Substitutions in a minibinder against Gll3982

The target is the Gll3982 protein of Gloeobacter violaceus.

Target sequence: MSMQTVIGMLREEVSAKLATHPPTAELIVQDPKLLFGKPTVFGTRLSVELLLEGLAGGRTPEQLMRSYPTLYPEGLEAAIAFAEGLPAMHPLAGLLAQYRALCR

Starting binder sequence: MSREERDRRFLRRMLRRLRRILRELQRAIREGASNEELLRIGKRWVNVSLDTVFHVKSEGVDIELYRGVRTSLTVQYDMLIQAMVAAAEAQ

Co-folded model of the target and the binder:
Amino acid sequence: MSMQTVIGMLREEVSAKLATHPPTAELIVQDPKLLFGKPTVFGTRLSVELLLEGLAGGRTPEQLMRSYPTLYPEGLEAAIAFAEGLPAMHPLAGLLAQYRALCR
Amino acid sequence: MSREERDRRFLRRMLRRLRRILRELQRAIREGASNEELLRIGKRWVNVSLDTVFHVKSEGVDIELYRGVRTSLTVQYDMLIQAMVAAAEAQ
């Protein structure tokens, strides 16, 4: 079994666990001690900004997870949802809009 | 014993358990364990860590304790993934 397969199966374990404990866990955290308070995916050092920049630049979710082994699907979904809740003039909302335009 | 003292003891115990699992993984890598064995250890770490987070969240522990748990788990998860990636590169 390849290491890429191992990491994928760990992601599946995270997903299975999250499915049995529906949304009582905040998956986007804003902690001053973590990336200077930038919105960040829980359990990782990956900011919402970093992930949205990748998506807006044309990378797929699958490519992002390959590039960032700590990333899990629910975390990426949460990052997108976080930006959907921001005012349209917010820089993160702009990145999401760029991504959405690519997905048409 | 106060509620805060119970929460701190529980968290110390759980974080210590998680560190032991991480050390077990590192030892298994040094000893040439199969990727299947590394997966079994990694799954145990993931399950214990998420059970800890869900417990902490459901019990409404102090915000400082909750933030400390998140930071510790982030560091350990990064170490776990880095160890597995490094093992794969060494072949």
């Amino acid at each position: 079994m390849s290491m890429q397969t191992v990491i994928g199966m760990l992601r599946e374990e995270v997903s299975a666990k999250l499915a049995t404990h529906p949304p009582t866990a905040e998956l986007i955290v804003q902690d001053p001690k973590l990336l200077f308070g930038k919105p960040t995916v829980f359990g990782t050092r990956l900011s919402v900004e970093l992930l949205l920049e990748g998506l807006a630049g044309g990378r797929t979710p699958e490519q992002l997870m390959r590039s960032y082994p700590t990333l899990y699907p629910e975390g990426l979904e949460a990052a997108i949802a976080f930006a959907e809740g921001l005012p349209a003039m917010h820089p993160l909302a702009g990145l999401l809009a760029q991504y959405r335009a690519l997905c048409r | 014993m106060s509620r805060e003292e119970r929460d701190r003891r529980f968290l110390r115990r759980m974080l210590r358990r998680l560190r032991r699992i991480l050390r077990e993984l590192q030892r298994a890598i040094r000893e040439g364990a199969s990727n299947e064995e590394l997966l079994r250890i990694g799954k145990r770490w993931v399950n214990v860590s998420l059970d800890t987070v869900f417990h902490v969240k459901s019990e409404g522990v102090d915000i400082e304790l909750y933030r400390g748990v998140r930071t510790s788990l982030t560091v350990q998860y990064d170490m776990l993934i880095q160890a597995m990636v490094a093992a794969a590169e060494a072949q």

Every structure and every effect on binding described here comes from a computational prediction of the interface, and none has been measured.

The first candidate puts aspartate in place of the binder's Tyr77, and predicted binding is far weaker than for the starting design, which remains the reference. Tyr77, on helix 3, rests against target Thr70. With aspartate, the binder can no longer be placed reliably on the target. A short, negatively charged side chain probably cannot span the gap that the ring fills.

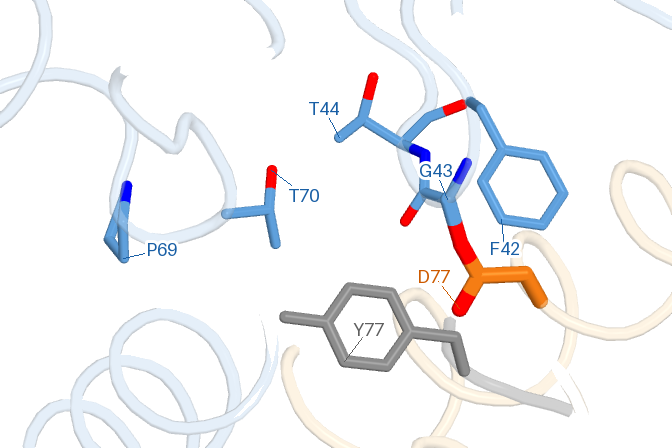
Aspartate in place of Tyr77 near target Gly43, Pro69 and Thr70, with the old side chain gray, the new one orange and target residues blue. These views use one predicted model apiece and draw its polar contacts as dashes; some don't hold up in repeat predictions, and the text doesn't count them.

Next come leucine in place of Val46 on helix 2 and serine in place of Asp78 on helix 3. Together they are predicted to impair binding severely. Val46 sits against target Glu13 and Val14, while Asp78 only grazes target Arg45 and Thr70. The candidate gives no trustworthy complex, so the loss cannot be assigned to either substitution.

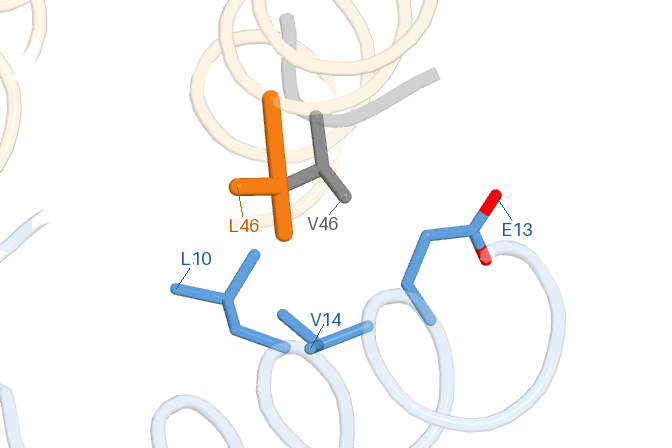
Leucine in place of Val46, beside target Leu10, Glu13 and Val14.

With valine in place of Glu36 and glutamate in place of Asp51, both on helix 2, predicted binding is much weaker. Valine still touches target Met1, and glutamate keeps the salt bridge to target Lys17 while also lying against it. Binder Lys57 gains a salt bridge to target Glu26, but binder Phe54 loses contact with target Lys17 and Leu18. The longer acid may crowd this ring, one helical turn away, although neither substitution is tested alone.

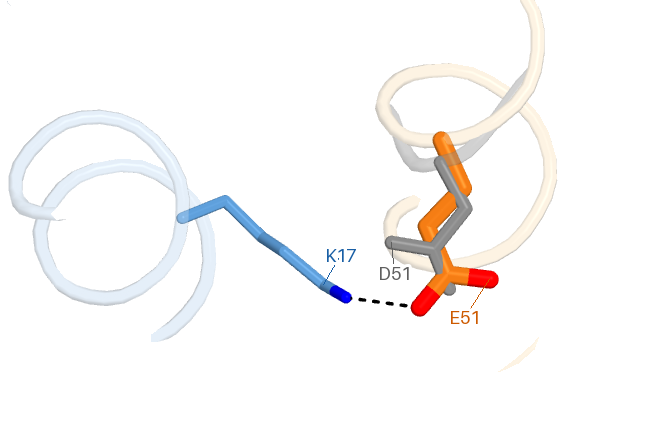
Glutamate in place of Asp51, with target Lys17.

Isoleucine in place of Val46 is predicted to improve binding. It keeps valine's contacts with target Glu13 and Val14 and also reaches Leu10. Elsewhere, binder Tyr77 gains a hydrogen bond to the backbone of target Thr70, and binder Lys57 stops leaning on target Thr24. Isoleucine preserves valine's branching near the backbone and adds one carbon, which plausibly fills spare room against the hydrophobic face of the target helix. This candidate becomes the reference.

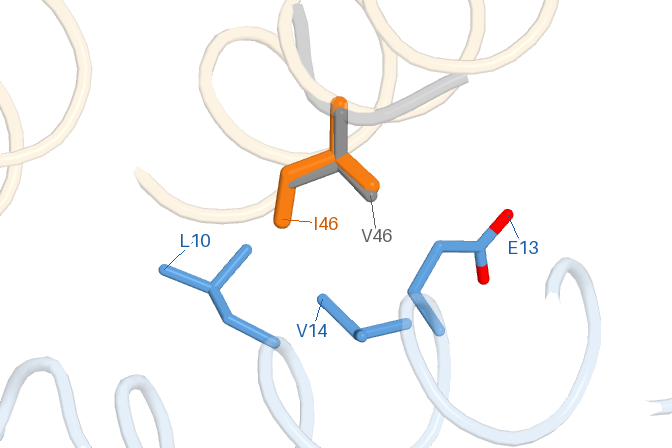
Isoleucine in place of Val46, with target Leu10, Glu13 and Val14.

Methionine in place of Lys43, on helix 2, makes predicted binding far weaker. Lysine lies against target Glu13, whereas methionine touches Met9 and Leu10 as well, and binder Thr71 gains a hydrogen bond to target Asp31. These added contacts do not explain the loss. One possibility is that a positive charge beside Glu13 is worth more than extra hydrophobic surface, even without a salt bridge. Lys43 stays.

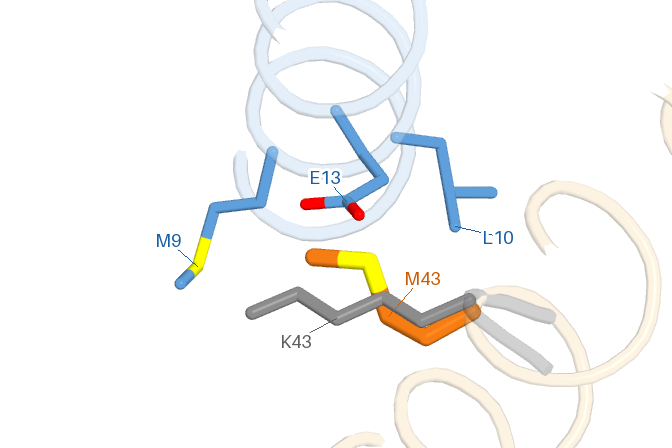
Methionine in place of Lys43, near target Met9, Leu10 and Glu13.

The next candidate has lysine in place of Asn35 and aspartate in place of Ile46, and is predicted to impair binding greatly. In the reference, Asn35, near the start of helix 2, hydrogen bonds to the backbone of target Met1 and touches Val6, while Ile46 meets target Leu10, Glu13 and Val14. No dependable arrangement emerges for the candidate. Burying a carboxylate beside two hydrophobic residues and another acid is likely costly, though losing Asn35 may contribute.

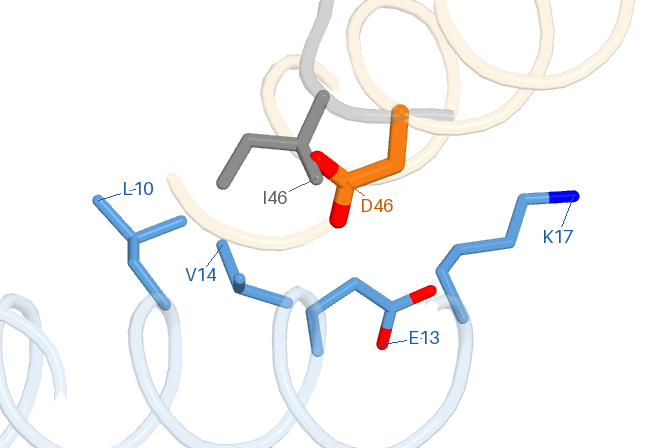
Aspartate in place of Ile46, overlaid on the reference pose with target Leu10, Glu13, Val14 and Lys17.

Arginine in place of Tyr77 gives stronger predicted binding. Tyrosine lies against target Thr70 and hydrogen bonds to its backbone. Arginine bonds to the backbones of both Thr70 and Gly43 and rests against target Gly43 and Tyr72. Its long side chain ends in several hydrogen bond donors, which seems to suit a site between two loop segments offering backbone carbonyls.

Other parts of the interface adjust too. Binder Arg70 trades a salt bridge with target Asp31 for hydrogen bonds to the backbones of Glu26 and Ile28, binder Thr71 bonds to Asp31, and binder Val53 loses contact with target Phe42. The reference now carries Ile46 and Arg77.

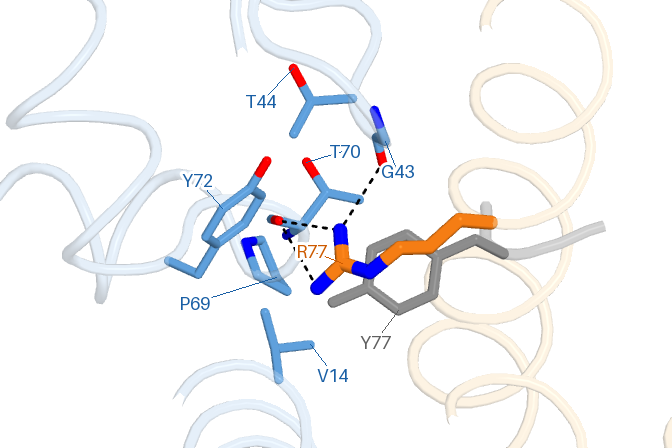
Arginine in place of Tyr77, among target Gly43, Thr70 and Tyr72.

Arginine in place of Tyr66, together with serine in place of Thr74, is predicted to improve binding. Both lie on helix 3. At position 66, a hydrogen bond to target Glu26 becomes a salt bridge. Serine keeps threonine's contact with target Gly43, including the backbone hydrogen bond, but gives up Leu34 and Thr44. Binder Arg77 shifts its packing from target Tyr72 to Thr70. The gain could reflect the charge pair, an easier fit of the smaller residue against the loop, or both. Both substitutions join the reference.

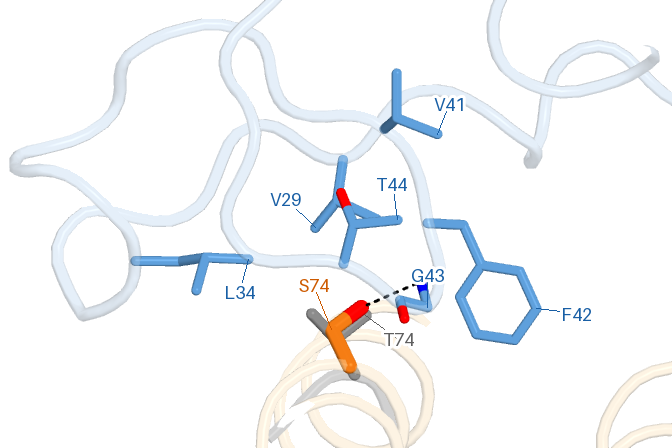
Serine in place of Thr74, with target Leu34, Gly43 and Thr44.

With arginine in place of Ser74, predicted binding is far weaker. Serine sits directly against target Gly43 and bonds to its backbone, while the arginine candidate has no reliable bound structure. Since threonine and serine both fit here, the likely problem is bulk where the helix approaches the loop. Repulsion from nearby target Arg45 could add to it.

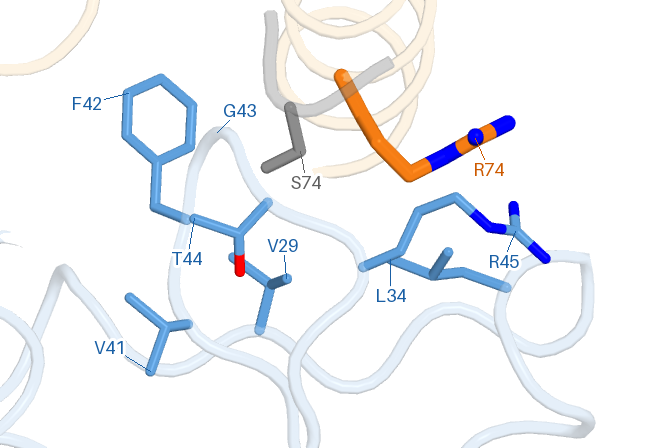
Arginine in place of Ser74, near target Leu34, Phe42, Gly43 and Arg45.

Leucine in place of Glu36 leaves predicted binding about the same. Glutamate rests against target Met1, and leucine only brushes it. This contact at the very end of the target chain appears to matter little, and the reference keeps Glu36.

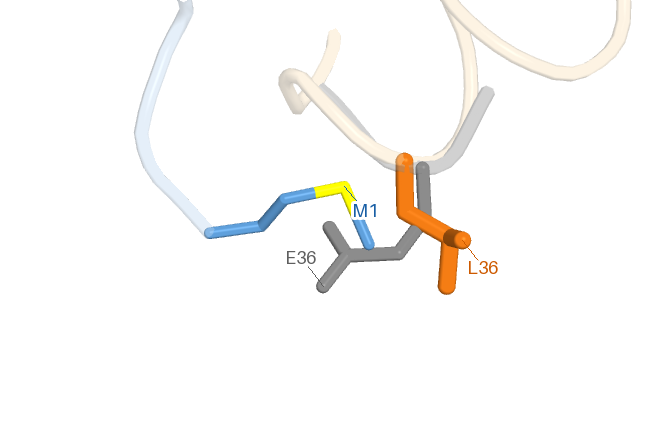
Leucine in place of Glu36, beside target Met1.

Tyrosine in place of Arg77, a return to the starting residue, is predicted to impair binding sharply. The ring still touches target Gly43 and Thr70, but both backbone hydrogen bonds disappear. Binder Asn47 and Leu50 lose their packing against target Lys17 and Val14, respectively, and binder Arg70 loses its bond to target Ile28. Occupying this site is apparently not enough: arginine's hydrogen bonds may help seat both helices.

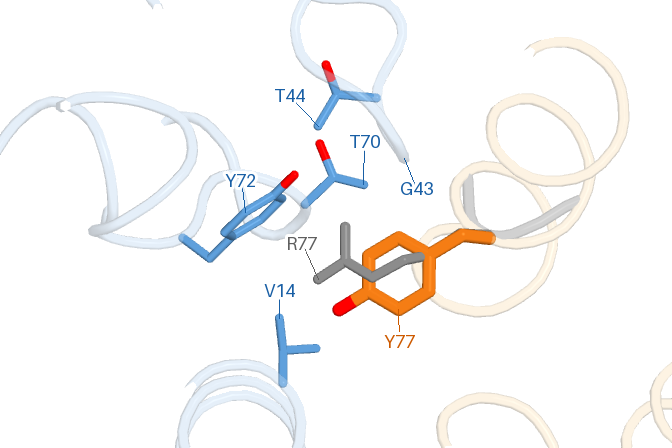
Tyrosine in place of Arg77, with target Gly43, Thr70 and Tyr72.

Another candidate combines leucine in place of Glu36 with asparagine in place of Arg70, and its predicted binding is weaker. Arg70 bonds to the backbones of target Glu26 and Ile28, forms a salt bridge with Glu26, and lies along Val29 and Phe42. The short, neutral asparagine manages only a glancing contact with Phe42. Binder Arg67 also loses its salt bridge to target Asp31, though binder Lys57 gains a bond to the backbone of target Thr24. Leu36 again just skims target Met1 and makes little difference alone, so position 70 is the probable cause.

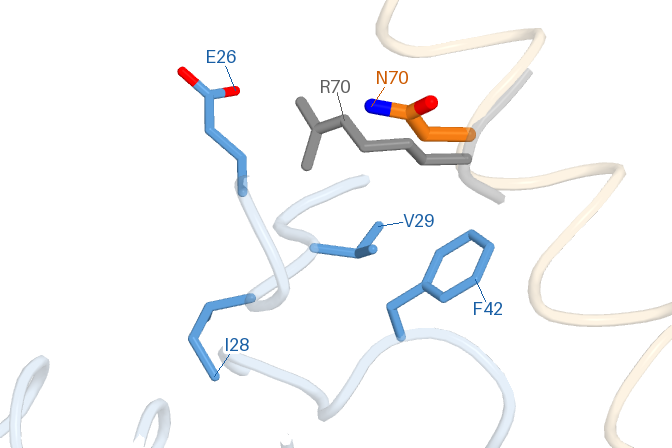
Asparagine in place of Arg70, near target Glu26, Ile28, Val29 and Phe42.

Methionine in place of Ile46 and leucine in place of Arg77 make predicted binding much weaker. Methionine retains target Leu10 and Val14 but loses Glu13. Leucine touches target Phe42 and Gly43, but its side chain cannot supply arginine's hydrogen bonds. Binder Ser74 and Asp78 gain contacts with that loop, while binder Asn47 loses its hydrogen bond to target Glu13 and binder Asp51 its salt bridge to target Lys17. The result fits the apparent importance of Arg77, although methionine may share the blame.

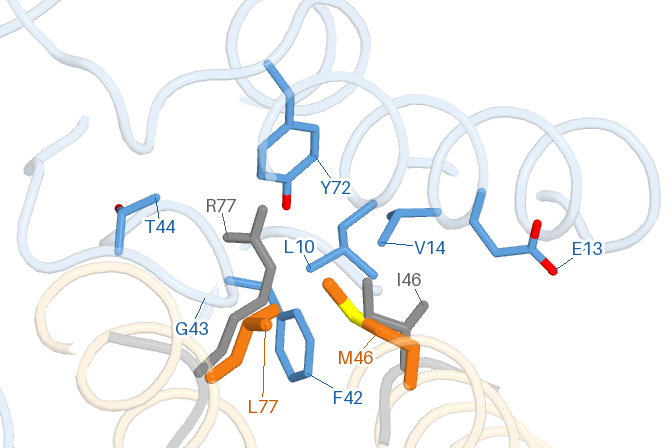
Leucine in place of Arg77 and methionine in place of Ile46, with target Leu10, Glu13, Val14, Phe42 and Gly43.

For lysine in place of Arg70, predicted binding is essentially unchanged. Lysine preserves the salt bridge and backbone hydrogen bond to target Glu26 and the contacts with Val29 and Phe42, but lacks the bond to Ile28. Set beside the asparagine result, this suggests that length and positive charge matter more here than that one bond. The reference keeps Arg70.

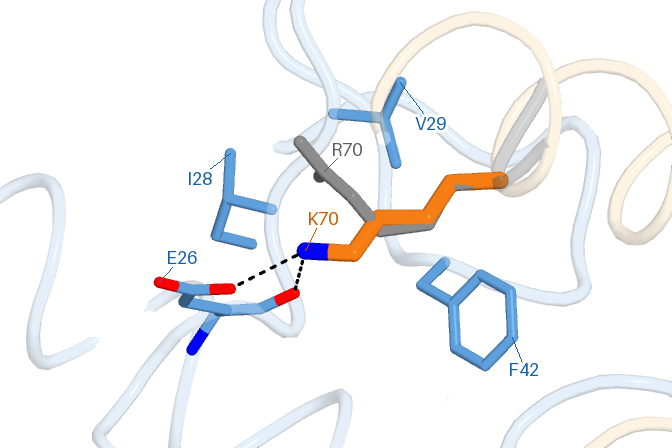
Lysine in place of Arg70, with target Glu26, Ile28, Val29 and Phe42.

Tyrosines in place of both Leu38 and Leu73 are predicted to impair binding heavily. Leu38, on helix 2, hardly reaches target Met3, while Leu73, on helix 3, sits against target Phe42. The candidate's placement is too uncertain to read contacts from. The larger, more polar rings might crowd the interface or disturb the binder's own helix packing, and either could be responsible.

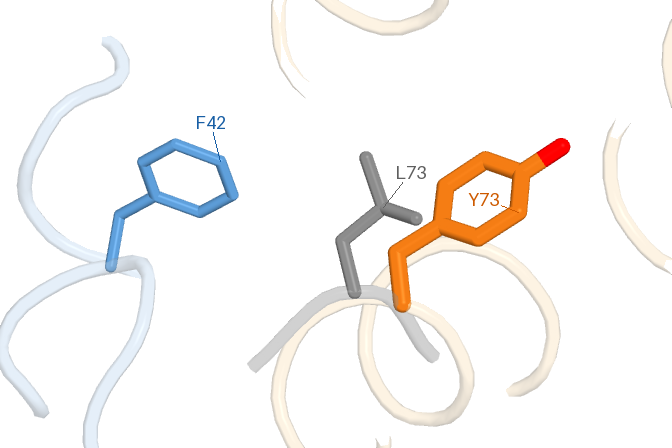
Tyrosine in place of Leu73, overlaid on the reference pose beside target Phe42.

With alanine in place of Leu39 and leucine in place of Ile46, predicted binding is far weaker. Leu39 spans target Met1, Val6, Met9 and Leu10, of which alanine keeps only Val6 and Met9. Leucine at 46 loses target Val14, and on helix 3, binder Arg70 and Ile81 slip away from target Val29 and Ile7. Thinner hydrophobic packing along the target helix is a reasonable explanation. Both candidates containing Leu46 fare badly, but each carries a second substitution, so its own effect remains uncertain.

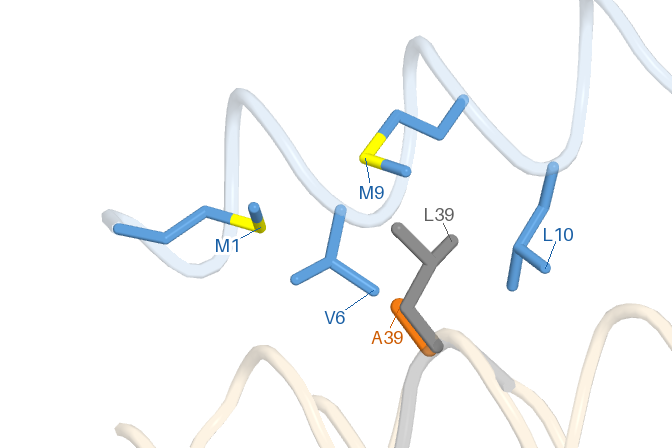
Alanine in place of Leu39, among target Met1, Val6, Met9 and Leu10.

Histidine in place of Asn47, on helix 2, has little effect on predicted binding. Asparagine hydrogen bonds to target Glu13 and Lys17. Histidine keeps the bond to Glu13 and lies against both residues, so added packing may offset the lost bond. Asn47 is retained.

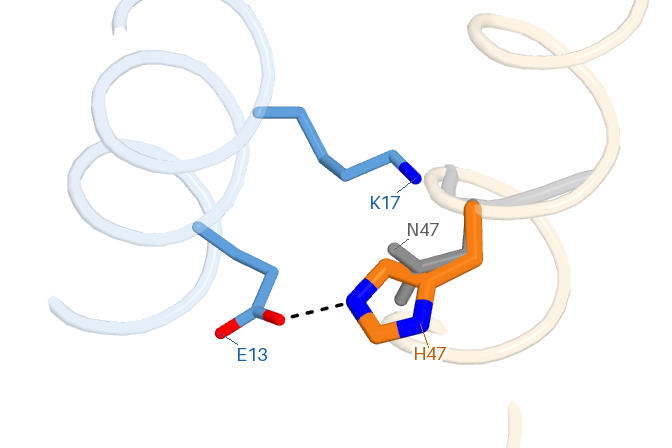
Histidine in place of Asn47, with target Glu13 and Lys17.

The best design overall is the reference carrying Ile46, Arg66, Ser74 and Arg77. Its interface is modelled with confidence, and its predicted binding is far stronger than that of the starting design.

Final binder sequence: MSREERDRRFLRRMLRRLRRILRELQRAIREGASNEELLRIGKRWINVSLDTVFHVKSEGVDIELRRGVRTSLSVQRDMLIQAMVAAAEAQ

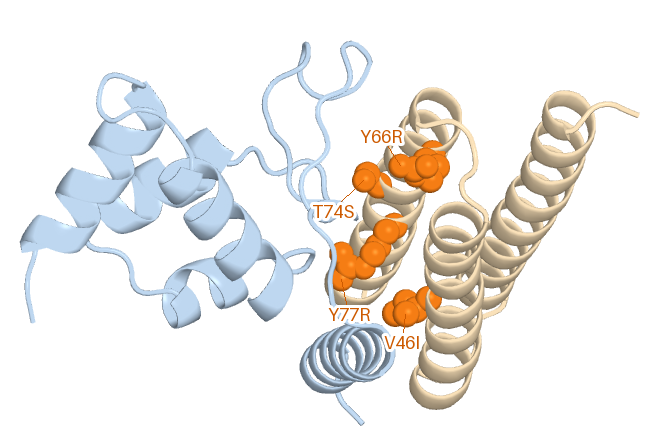
The whole final complex, with the target pale blue, the binder pale orange and the side chains that differ from the start as orange spheres.

Against the target helix bearing Val6, Leu10, Val14 and Leu18, the predictions favor a hydrophobic stripe on binder helix 2, made of Leu39, Ile46, Leu50 and Phe54, with isoleucine preferred to valine at 46. Beside it, binder Lys43, Asn47 and Asp51 provide polar partners for target Glu13 and Lys17. Binder Ile81, Met84, Val85 and Ala88 add nonpolar contacts around target Met3 and Pro69, though no candidate tests them.

Against the target loops, the predictions favor hydrogen bond donors and positive charge on helix 3. That means arginine at 77 to bridge the backbones of target Gly43 and Thr70, arginine or lysine at 70 for target Glu26, and the pairing of arginine at 66 with a small serine at 74. Leucine at 36 and histidine at 47 are tolerated. The predictions disfavor replacing Arg77, putting arginine at 74 or exchanging Lys43 for methionine. On the less direct evidence of paired substitutions, they also disfavor shortening residue 39 or 70 and placing an acid at 46.